Engineer: The target is an FHA domain-containing protein: MSNYRLKGASGPVINQAFKLGVKTLIGRADDCDLRLDVEGMAPRHAEIQENDDGSLVLVNLDPAAETLLNGESVQTANLASGDEIRIANCRWVLQAPGLRPEKVLTKEAVRARRSYIPWLIVGGLLAAATIAWYRGLLPF

The starting minibinder is: GLSIEEFLEEYKGTSYPEELKIVIEVLKEELADPNISEQERKDIEFMILYLEDNLKFYEEAEAAQ

In silico complex, binder last:
């Protein structure tokens, strides 16, 4: 069984970590593994399933309920580390080190992310520039 | 600065220790600014706690390989 967890990113789950099992049932019912009694949570809302190869699948179990993966409603979807799951007012990020995307960062992708750095305050500017230089973002 | 909601949208999925360390260092520099409000200070401290737990998790995962 792999070392996978959900890290809470909002509301009643903020900053809480939940270790995933081979099957993790999410819902309001007492027999759910990840039990959350919040408005909009179906009794048996969704399930995360680990396959034999260590991959994870998210399954929406209630046709009347909505499960969002990275902002898109899904019925069944493969998961990667860093994916966001939202049910009702609860959001989690999947933390699955062996399922991280095999994306090679390009200079263009790094430059696009750099455009959001101005939101970090001026007090961090020297550190940010040094760090960005190590990552190949800045010419100096 | 960033609200907690904006922070989570940008960084909640960051999973590489090198990147996590960079963001944590920037946040610690922001804490050193005497002009931030008390609410901004609490928000930044939470952001650091959030990322440090992530960093520990991923560092331990890499060390076990």
């Amino acid at each position: 069984m792999s070392n996978y967890r959900l890290k809470g990113a909002s509301g009643p789950v903020i900053n809480q970590a939940f270790k995933l099992g081979v099957k993790t049932l999410i819902g309001r019912a007492d027999d759910c593994d990840l039990r959350l009694d919040v408005e909009g949570m179906a009794p048996r809302h969704a399930e995360i399933q680990e396959n034999d190869d260590g991959s994870l699948v998210l399954v929406n179990l209630d046709p009347a309920a909505e499960t969002l993966l990275n902002g898109e409603s899904v019925q069944t979807a493969n998961l990667a580390s860093g994916d966001e799951i939202r049910i009702a007012n609860c959001r989690w990020v999947l933390q699955a080190p062996g399922l991280r995307p095999e994306k090679v960062l390009t200079k263009e992708a790094v430059r696009a992310r750099r455009s959001y750095i101005p939101w970090l305050i001026v007090g961090g500017l020297l550190a940010a520039a040094t760090i960005a230089w190590y990552r190949g973002l800045l010419p100096f | 600065g960033l609200s907690i909601e904006e922070f989570l949208e940008e960084y909640k999925g960051t999973s590489y220790p090198e990147e996590l360390k960079i963001v944590i260092e920037v946040l610690k520099e922001e804490l050193a600014d005497p002009n931030i409000s008390e609410q901004e200070r609490k928000d930044i401290e939470f952001m650091i706690l959030y990322l440090e737990d992530n960093l520990k998790f991923y560092e331990e995962a890499e060390a076990a390989q």

Analyst: All structures and binding effects discussed here are computed, and none is measured.

Engineer: The first trial changes binder Phe46 to Tyr and Phe57 to Glu. On the third helix, Phe46 rests against target Ile14 and Asn15, and Phe57 against target Asn3, Arg5, Gln95 and Pro97.

Analyst: The pair is predicted to be very damaging, leaving no reliable binding arrangement. Glutamate probably cannot replace the ring's broad contact, though either substitution could be responsible. The start remains the running best.

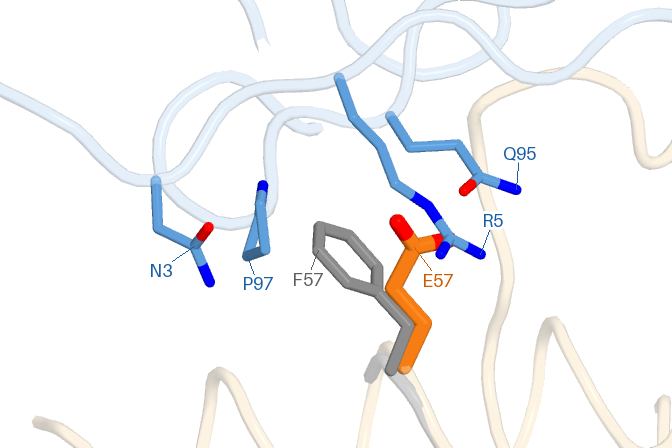
Binder Phe57 to Glu, overlaid on the earlier pose near target Asn3, Arg5, Gln95 and Pro97, with the old side chain gray, the new orange and target residues blue. Dashes in these pictures mark polar contacts in a single prediction; the discussion ignores those that don't recur across predictions.

Engineer: What about Glu30 to Asn, in the binder's second helix? Glu30 has no lasting target contact.

Analyst: The modelled interface improves, making this the running best. The binder shifts and its Glu19 loses a salt bridge to target Arg113. Asn30 finds no steady partner, so contacts don't explain the gain.

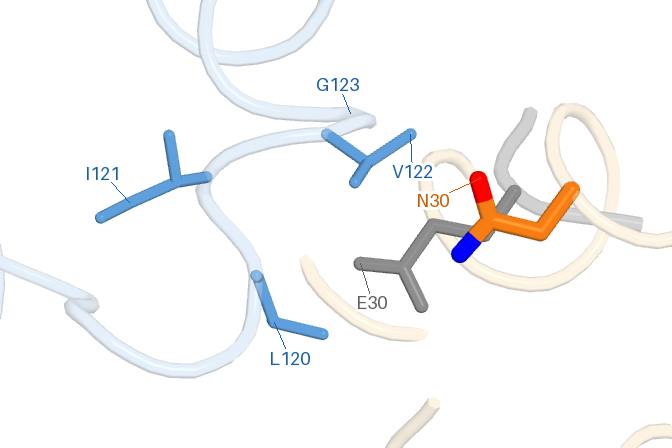
Binder Glu30 to Asn near target Leu120, Ile121 and Val122.

Engineer: Next come Leu2 to Met and Gly13 to Ile, in binder loops. Leu2 has no steady contact, while Gly13 grazes target Val93 and Arg114.

Analyst: Together they are expected to hurt, and are dropped. In a shifted pose, Met2 brushes target Ala128 and Thr130, and Ile13 meets target Gly82. The loop may need glycine's flexibility.

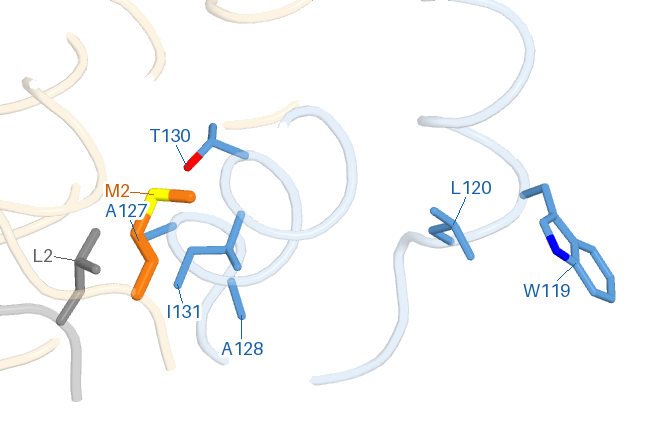
Binder Leu2 to Met near target Trp119, Ala128 and Thr130.

Engineer: Suppose binder Leu2 to Met accompanies Glu19 to Ser. Leu2 is free of the target, while second-helix Glu19 now lies against target Arg114, forming a salt bridge.

Analyst: This is expected to be a much weaker binder, with no dependable pose. Losing the charge pair may contribute.

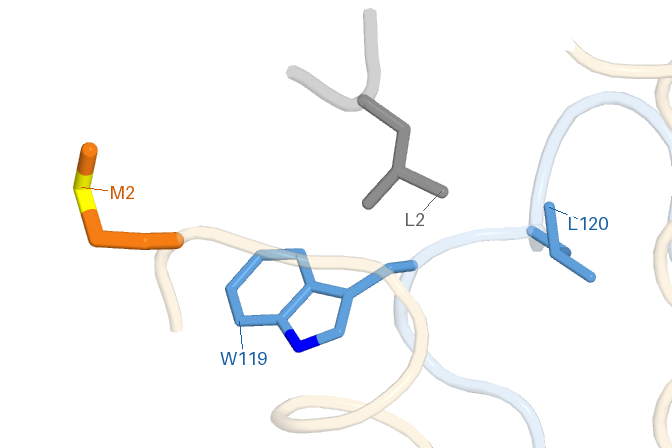
Binder Leu2 to Met, overlaid on the earlier pose near target Trp119 and Leu120.

Engineer: And Asp53 to Thr with Asn54 to Asp, on the binder's third helix? Asp53 forms salt bridges with target Arg5 and Lys7, and Asn54 hydrogen-bonds to both and to target Gln95.

Analyst: The modelled interface deteriorates sharply, and no credible placement emerges. Moving the negative charge one position along evidently doesn't compensate, perhaps because these bonds need precise geometry.

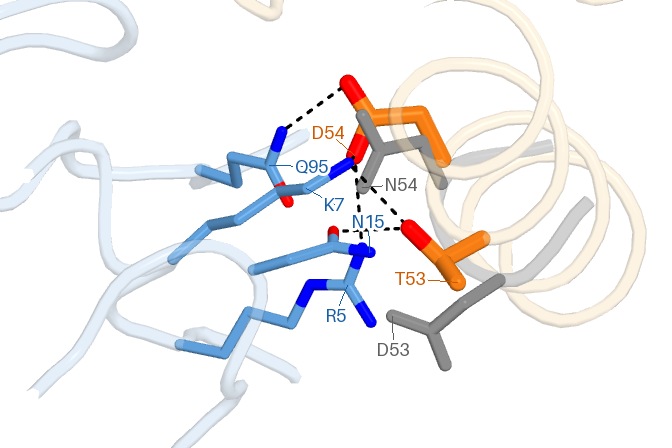
Binder Asp53 to Thr and Asn54 to Asp near target Arg5, Lys7 and Gln95.

Engineer: Take binder Gly13 to Asp with Asp53 to Tyr. Gly13 skims target Val93 and Arg114, and Asp53 pairs with target Arg5 and Lys7.

Analyst: They are predicted to be severely damaging, leaving the pose uncertain. Neutral tyrosine cannot form salt bridges, a plausible cause.

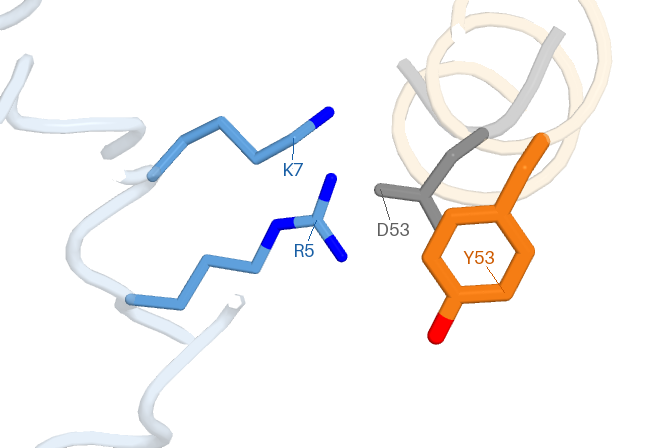
Binder Asp53 to Tyr, overlaid on the earlier pose near target Arg5 and Lys7.

Engineer: How about binder Tyr50 to Leu with Asp53 to Ser? Next to Asp53's salt bridges, Tyr50 lies against target Lys7 and Asn15. Its backbone hydrogen-bonds to Lys7, and its side chain to the target's Gly8 backbone.

Analyst: Expect a far weaker binder, without a settled pose. Leucine cannot donate that side-chain bond and serine has no charge, so two anchors probably go at once.

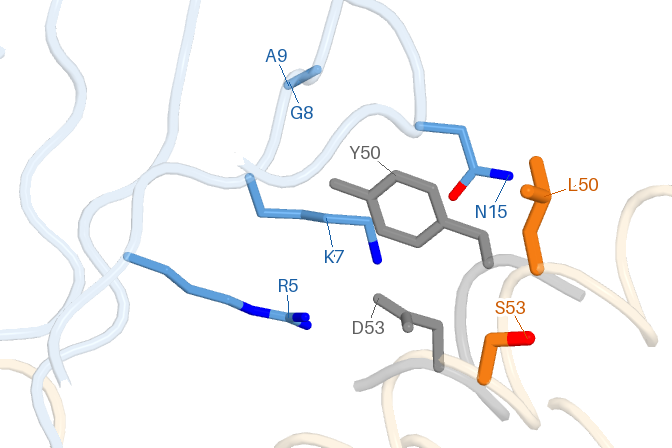
Binder Tyr50 to Leu and Asp53 to Ser, overlaid on the earlier pose near target Arg5, Lys7 and Gly8.

Engineer: Now binder Leu8 to Phe with Asp53 to Trp. First-helix Leu8 lightly touches target Ala9 and Ile14, while Asp53 bridges target Arg5 and Lys7.

Analyst: This is expected to hurt badly, and the binder cannot be placed reliably. The missing charge is again a suspect, as is the added bulk.

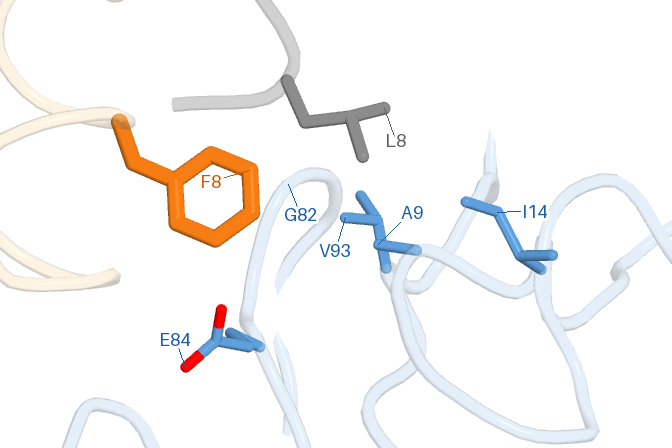
Binder Leu8 to Phe, overlaid on the earlier pose near target Ala9 and Ile14.

Engineer: Consider binder Lys12 to Ser with Leu49 to Glu. Loop residue Lys12 contacts target Val93 and forms a salt bridge with target Glu84, close to target Arg91. Third-helix Leu49 has no steady contact.

Analyst: The combination is predicted to be advantageous and becomes the running best. Ser12 grazes target Ala9, Arg91 and Val93, and Glu49 brushes target Asn15. The shifted binder also brings its Tyr11 against target Ile117. Relieving repulsion from Arg91 may outweigh the lost bridge, though neither substitution is isolated.

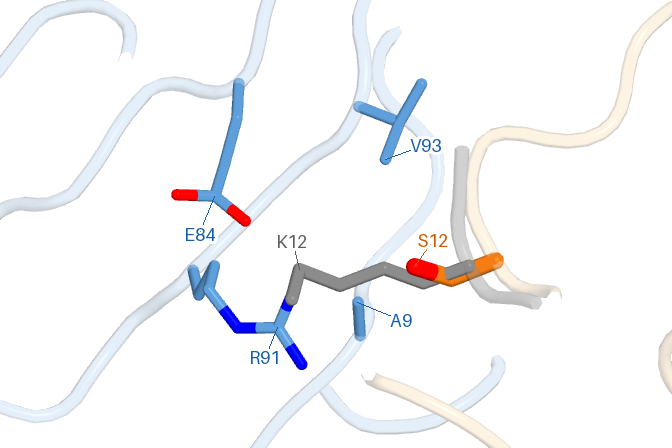
Binder Lys12 to Ser near target Ala9, Glu84, Arg91 and Val93.

Engineer: What of binder Ser12 to Lys with Tyr50 to Trp? Ser12 has those light contacts, and Tyr50 still bonds to target Lys7 and Gly8.

Analyst: The modelled interface deteriorates, so neither stays. Lys12 regains target Glu84 but again approaches Arg91. Trp50 covers target Lys7, Gly8, Ala9 and Asn15 without either hydrogen bond, suggesting that a larger ring is not enough.

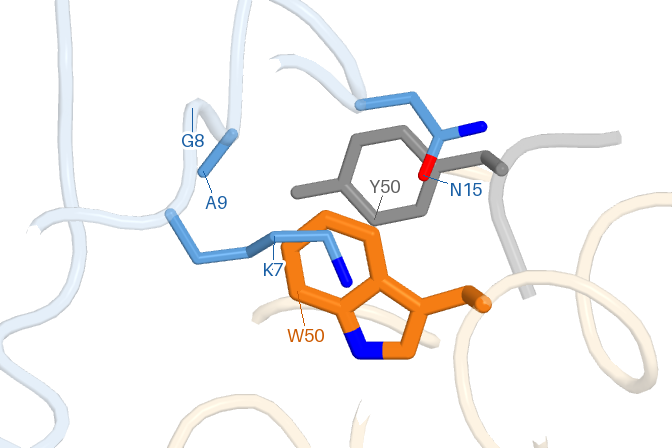
Binder Tyr50 to Trp near target Lys7, Gly8, Ala9 and Asn15.

Engineer: Then binder Glu19 to Phe with Tyr50 to Phe? Glu19 now lacks a steady partner, while Tyr50 holds target Lys7, Gly8 and Asn15.

Analyst: A much weaker binder is expected, with no trustworthy pose. Phenylalanine lacks the hydroxyl that bonds to Gly8, but position 19 may share the blame.

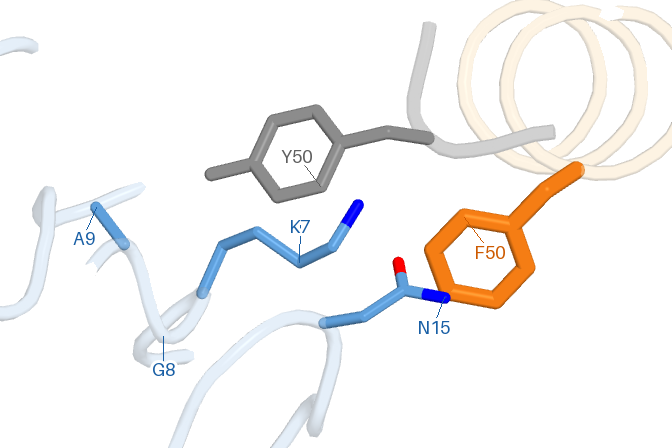
Binder Tyr50 to Phe, overlaid on the earlier pose near target Lys7, Gly8 and Asn15.

Engineer: Try binder Leu2 to Ile with Tyr50 to Arg. Leu2 now rests on target Trp119, and Tyr50's contacts are unchanged.

Analyst: That is predicted to be highly damaging. The pose moves, and Ile2 only skims Trp119. Arg50 hydrogen-bonds to the target's Gly8 backbone and Asn15, but puts positive charge beside target Lys7. That repulsion and the lost ring contact probably outweigh the bonds.

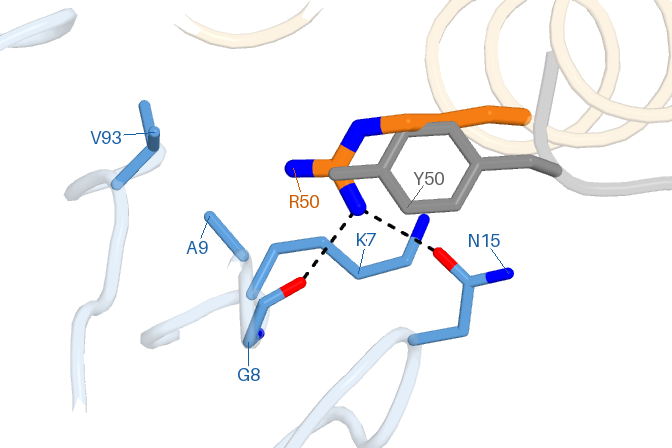
Binder Tyr50 to Arg near target Lys7, Gly8 and Asn15.

Engineer: And binder Glu19 to Ser alone, where Glu19 has no steady contact?

Analyst: It is expected to hurt. Ser19 is also unpartnered, but the binder shifts, its Tyr11 leaving target Ile117 and its Val26 leaving target Leu120. The effect seems indirect, perhaps because serine supports helices less well.

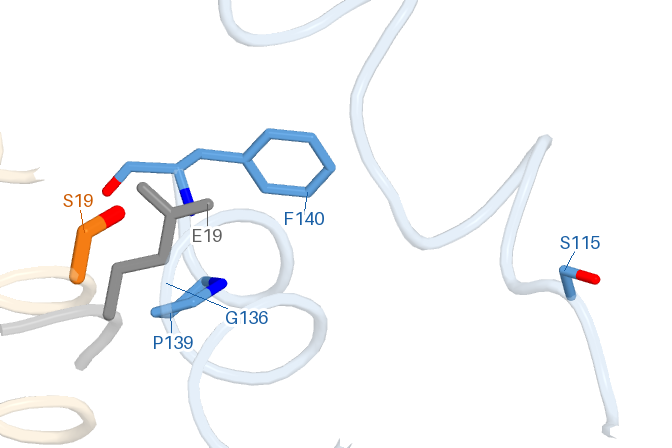
Binder Glu19 to Ser near target Ser115, Pro139 and Phe140.

Engineer: Next are binder Glu19 to Gln and Phe57 to Ser. Glu19 is unpartnered, and Phe57 lies across target Arg5, Gln95 and Pro97.

Analyst: The modelled interface deteriorates greatly, with no convincing pose. As with glutamate earlier, losing the ring at 57 is a likely cause.

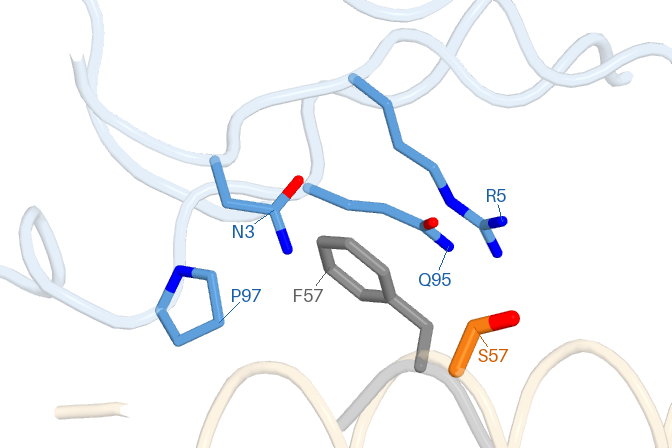
Binder Phe57 to Ser, overlaid on the earlier pose near target Arg5, Gln95 and Pro97.

Engineer: What about binder Leu27 to Trp with Asp53 to Asn? Second-helix Leu27 has no lasting contact, and Asp53 pairs with target Arg5 and Lys7.

Analyst: These are expected to hurt considerably. Trp27 finds no partner, and binder Tyr11 slips off target Ile117. Asn53 hydrogen-bonds to both basic residues, suggesting that charge matters beyond shape, although Trp27 could also disturb the fold.

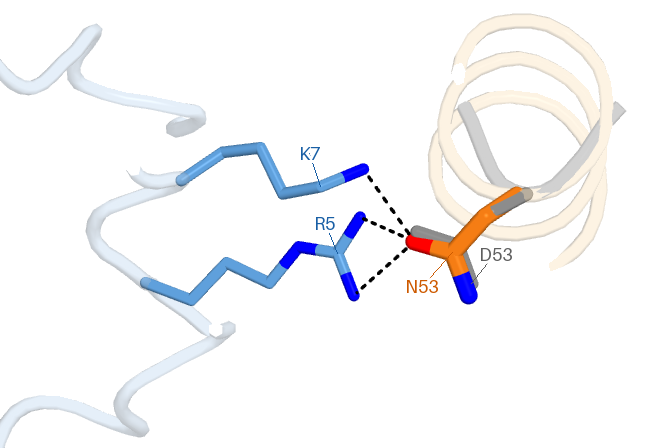
Binder Asp53 to Asn near target Arg5 and Lys7.

Engineer: Take Thr14 to Leu and Tyr16 to Asn, in a binder loop. Thr14 has no steady contact, and Tyr16 leans on target Arg100.

Analyst: This is expected to be a stronger binder, and both join the running best. Neither new residue holds the target, and binder Tyr11 loses target Ile117 as the pose shifts. The contacts leave the gain unexplained.

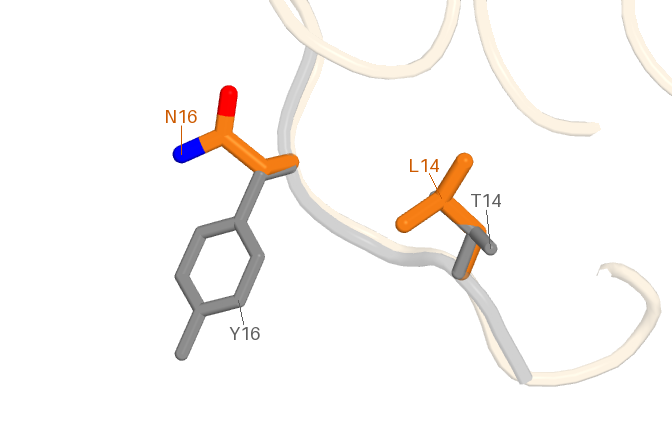
Binder Thr14 to Leu and Tyr16 to Asn, with the old binder overlaid on the new pose and no target residue close enough to draw.

Engineer: How about binder Glu19 to Ile with Glu25 to Gln? Neither second-helix glutamate steadily touches the target.

Analyst: The pair is predicted to be very damaging, and no clear pose remains. No lost contact accounts for it, though every trial replacing Glu19 has fared worse.

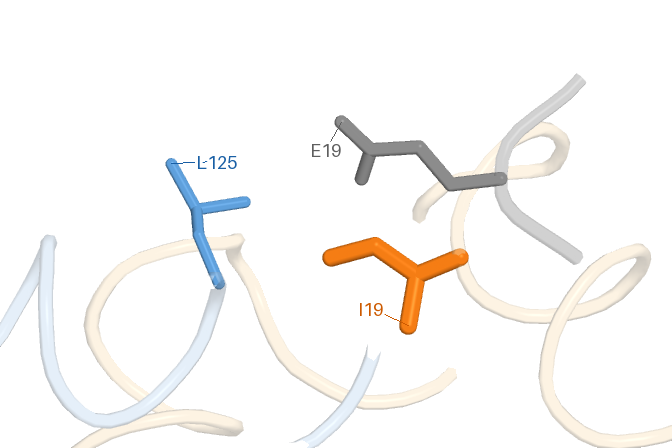
Binder Glu19 to Ile, overlaid on the earlier pose near target Leu125.

Engineer: And binder Glu25 to His with Phe46 to Leu? Glu25 is unpartnered, and Phe46 sits against target Ile14 and Asn15.

Analyst: They are expected to help, and become the running best. His25 has no steady contact, and Leu46 keeps only Ile14. With the pose shifted, binder Leu8 reaches target Ser10 and binder Tyr50 reaches Ile14. The smaller leucine may let these neighbours settle, but His25 could contribute.

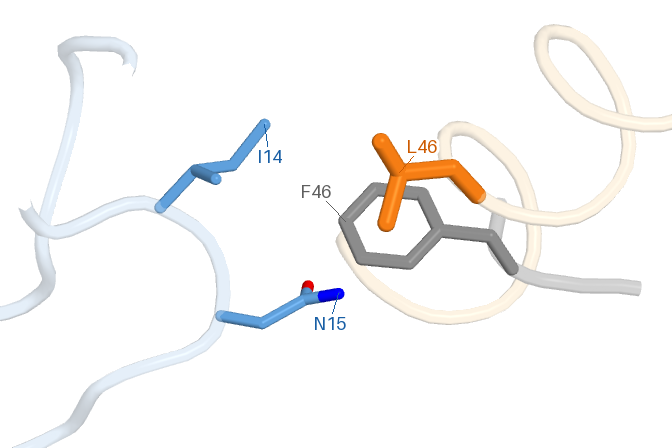
Binder Phe46 to Leu near target Ile14 and Asn15.

Engineer: Which design is best overall?

Analyst: That one, predicted to bind far better than the start through a confidently modelled interface. It carries Lys12 to Ser, Thr14 to Leu, Tyr16 to Asn, Glu25 to His, Glu30 to Asn, Phe46 to Leu and Leu49 to Glu.

Its sequence is: GLSIEEFLEEYSGLSNPEELKIVIHVLKENLADPNISEQERKDIELMIEYLEDNLKFYEEAEAAQ

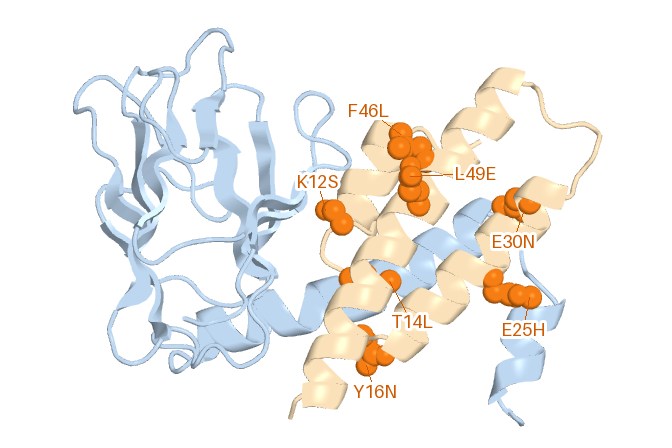
The final complex, with the target pale blue, the binder pale orange and side chains differing from the start as orange spheres.

Engineer: What does this target want from a binder?

Analyst: The predictions favor a helix, here the binder's third, laid against the target's strands. Binder Asp53 supplies negative charge to target Arg5 and Lys7, while Asn54's amide bonds to both and to Gln95. Binder Tyr50 offers a ring to target Lys7 and Ile14 and a hydroxyl to the Gly8 backbone. Aromatic Phe57 and Tyr58, with small Ala61, cover the target's Gln95 and Pro97 patch, and nonpolar Leu8 and Leu46 meet target Ile14.

Most evidence comes from paired substitutions, but it argues against neutralizing binder position 53, replacing the rings at 50 or 57, or placing positive charge beside target Lys7 or Arg91. The predictions also favor keeping binder Glu19, even without a steady target contact.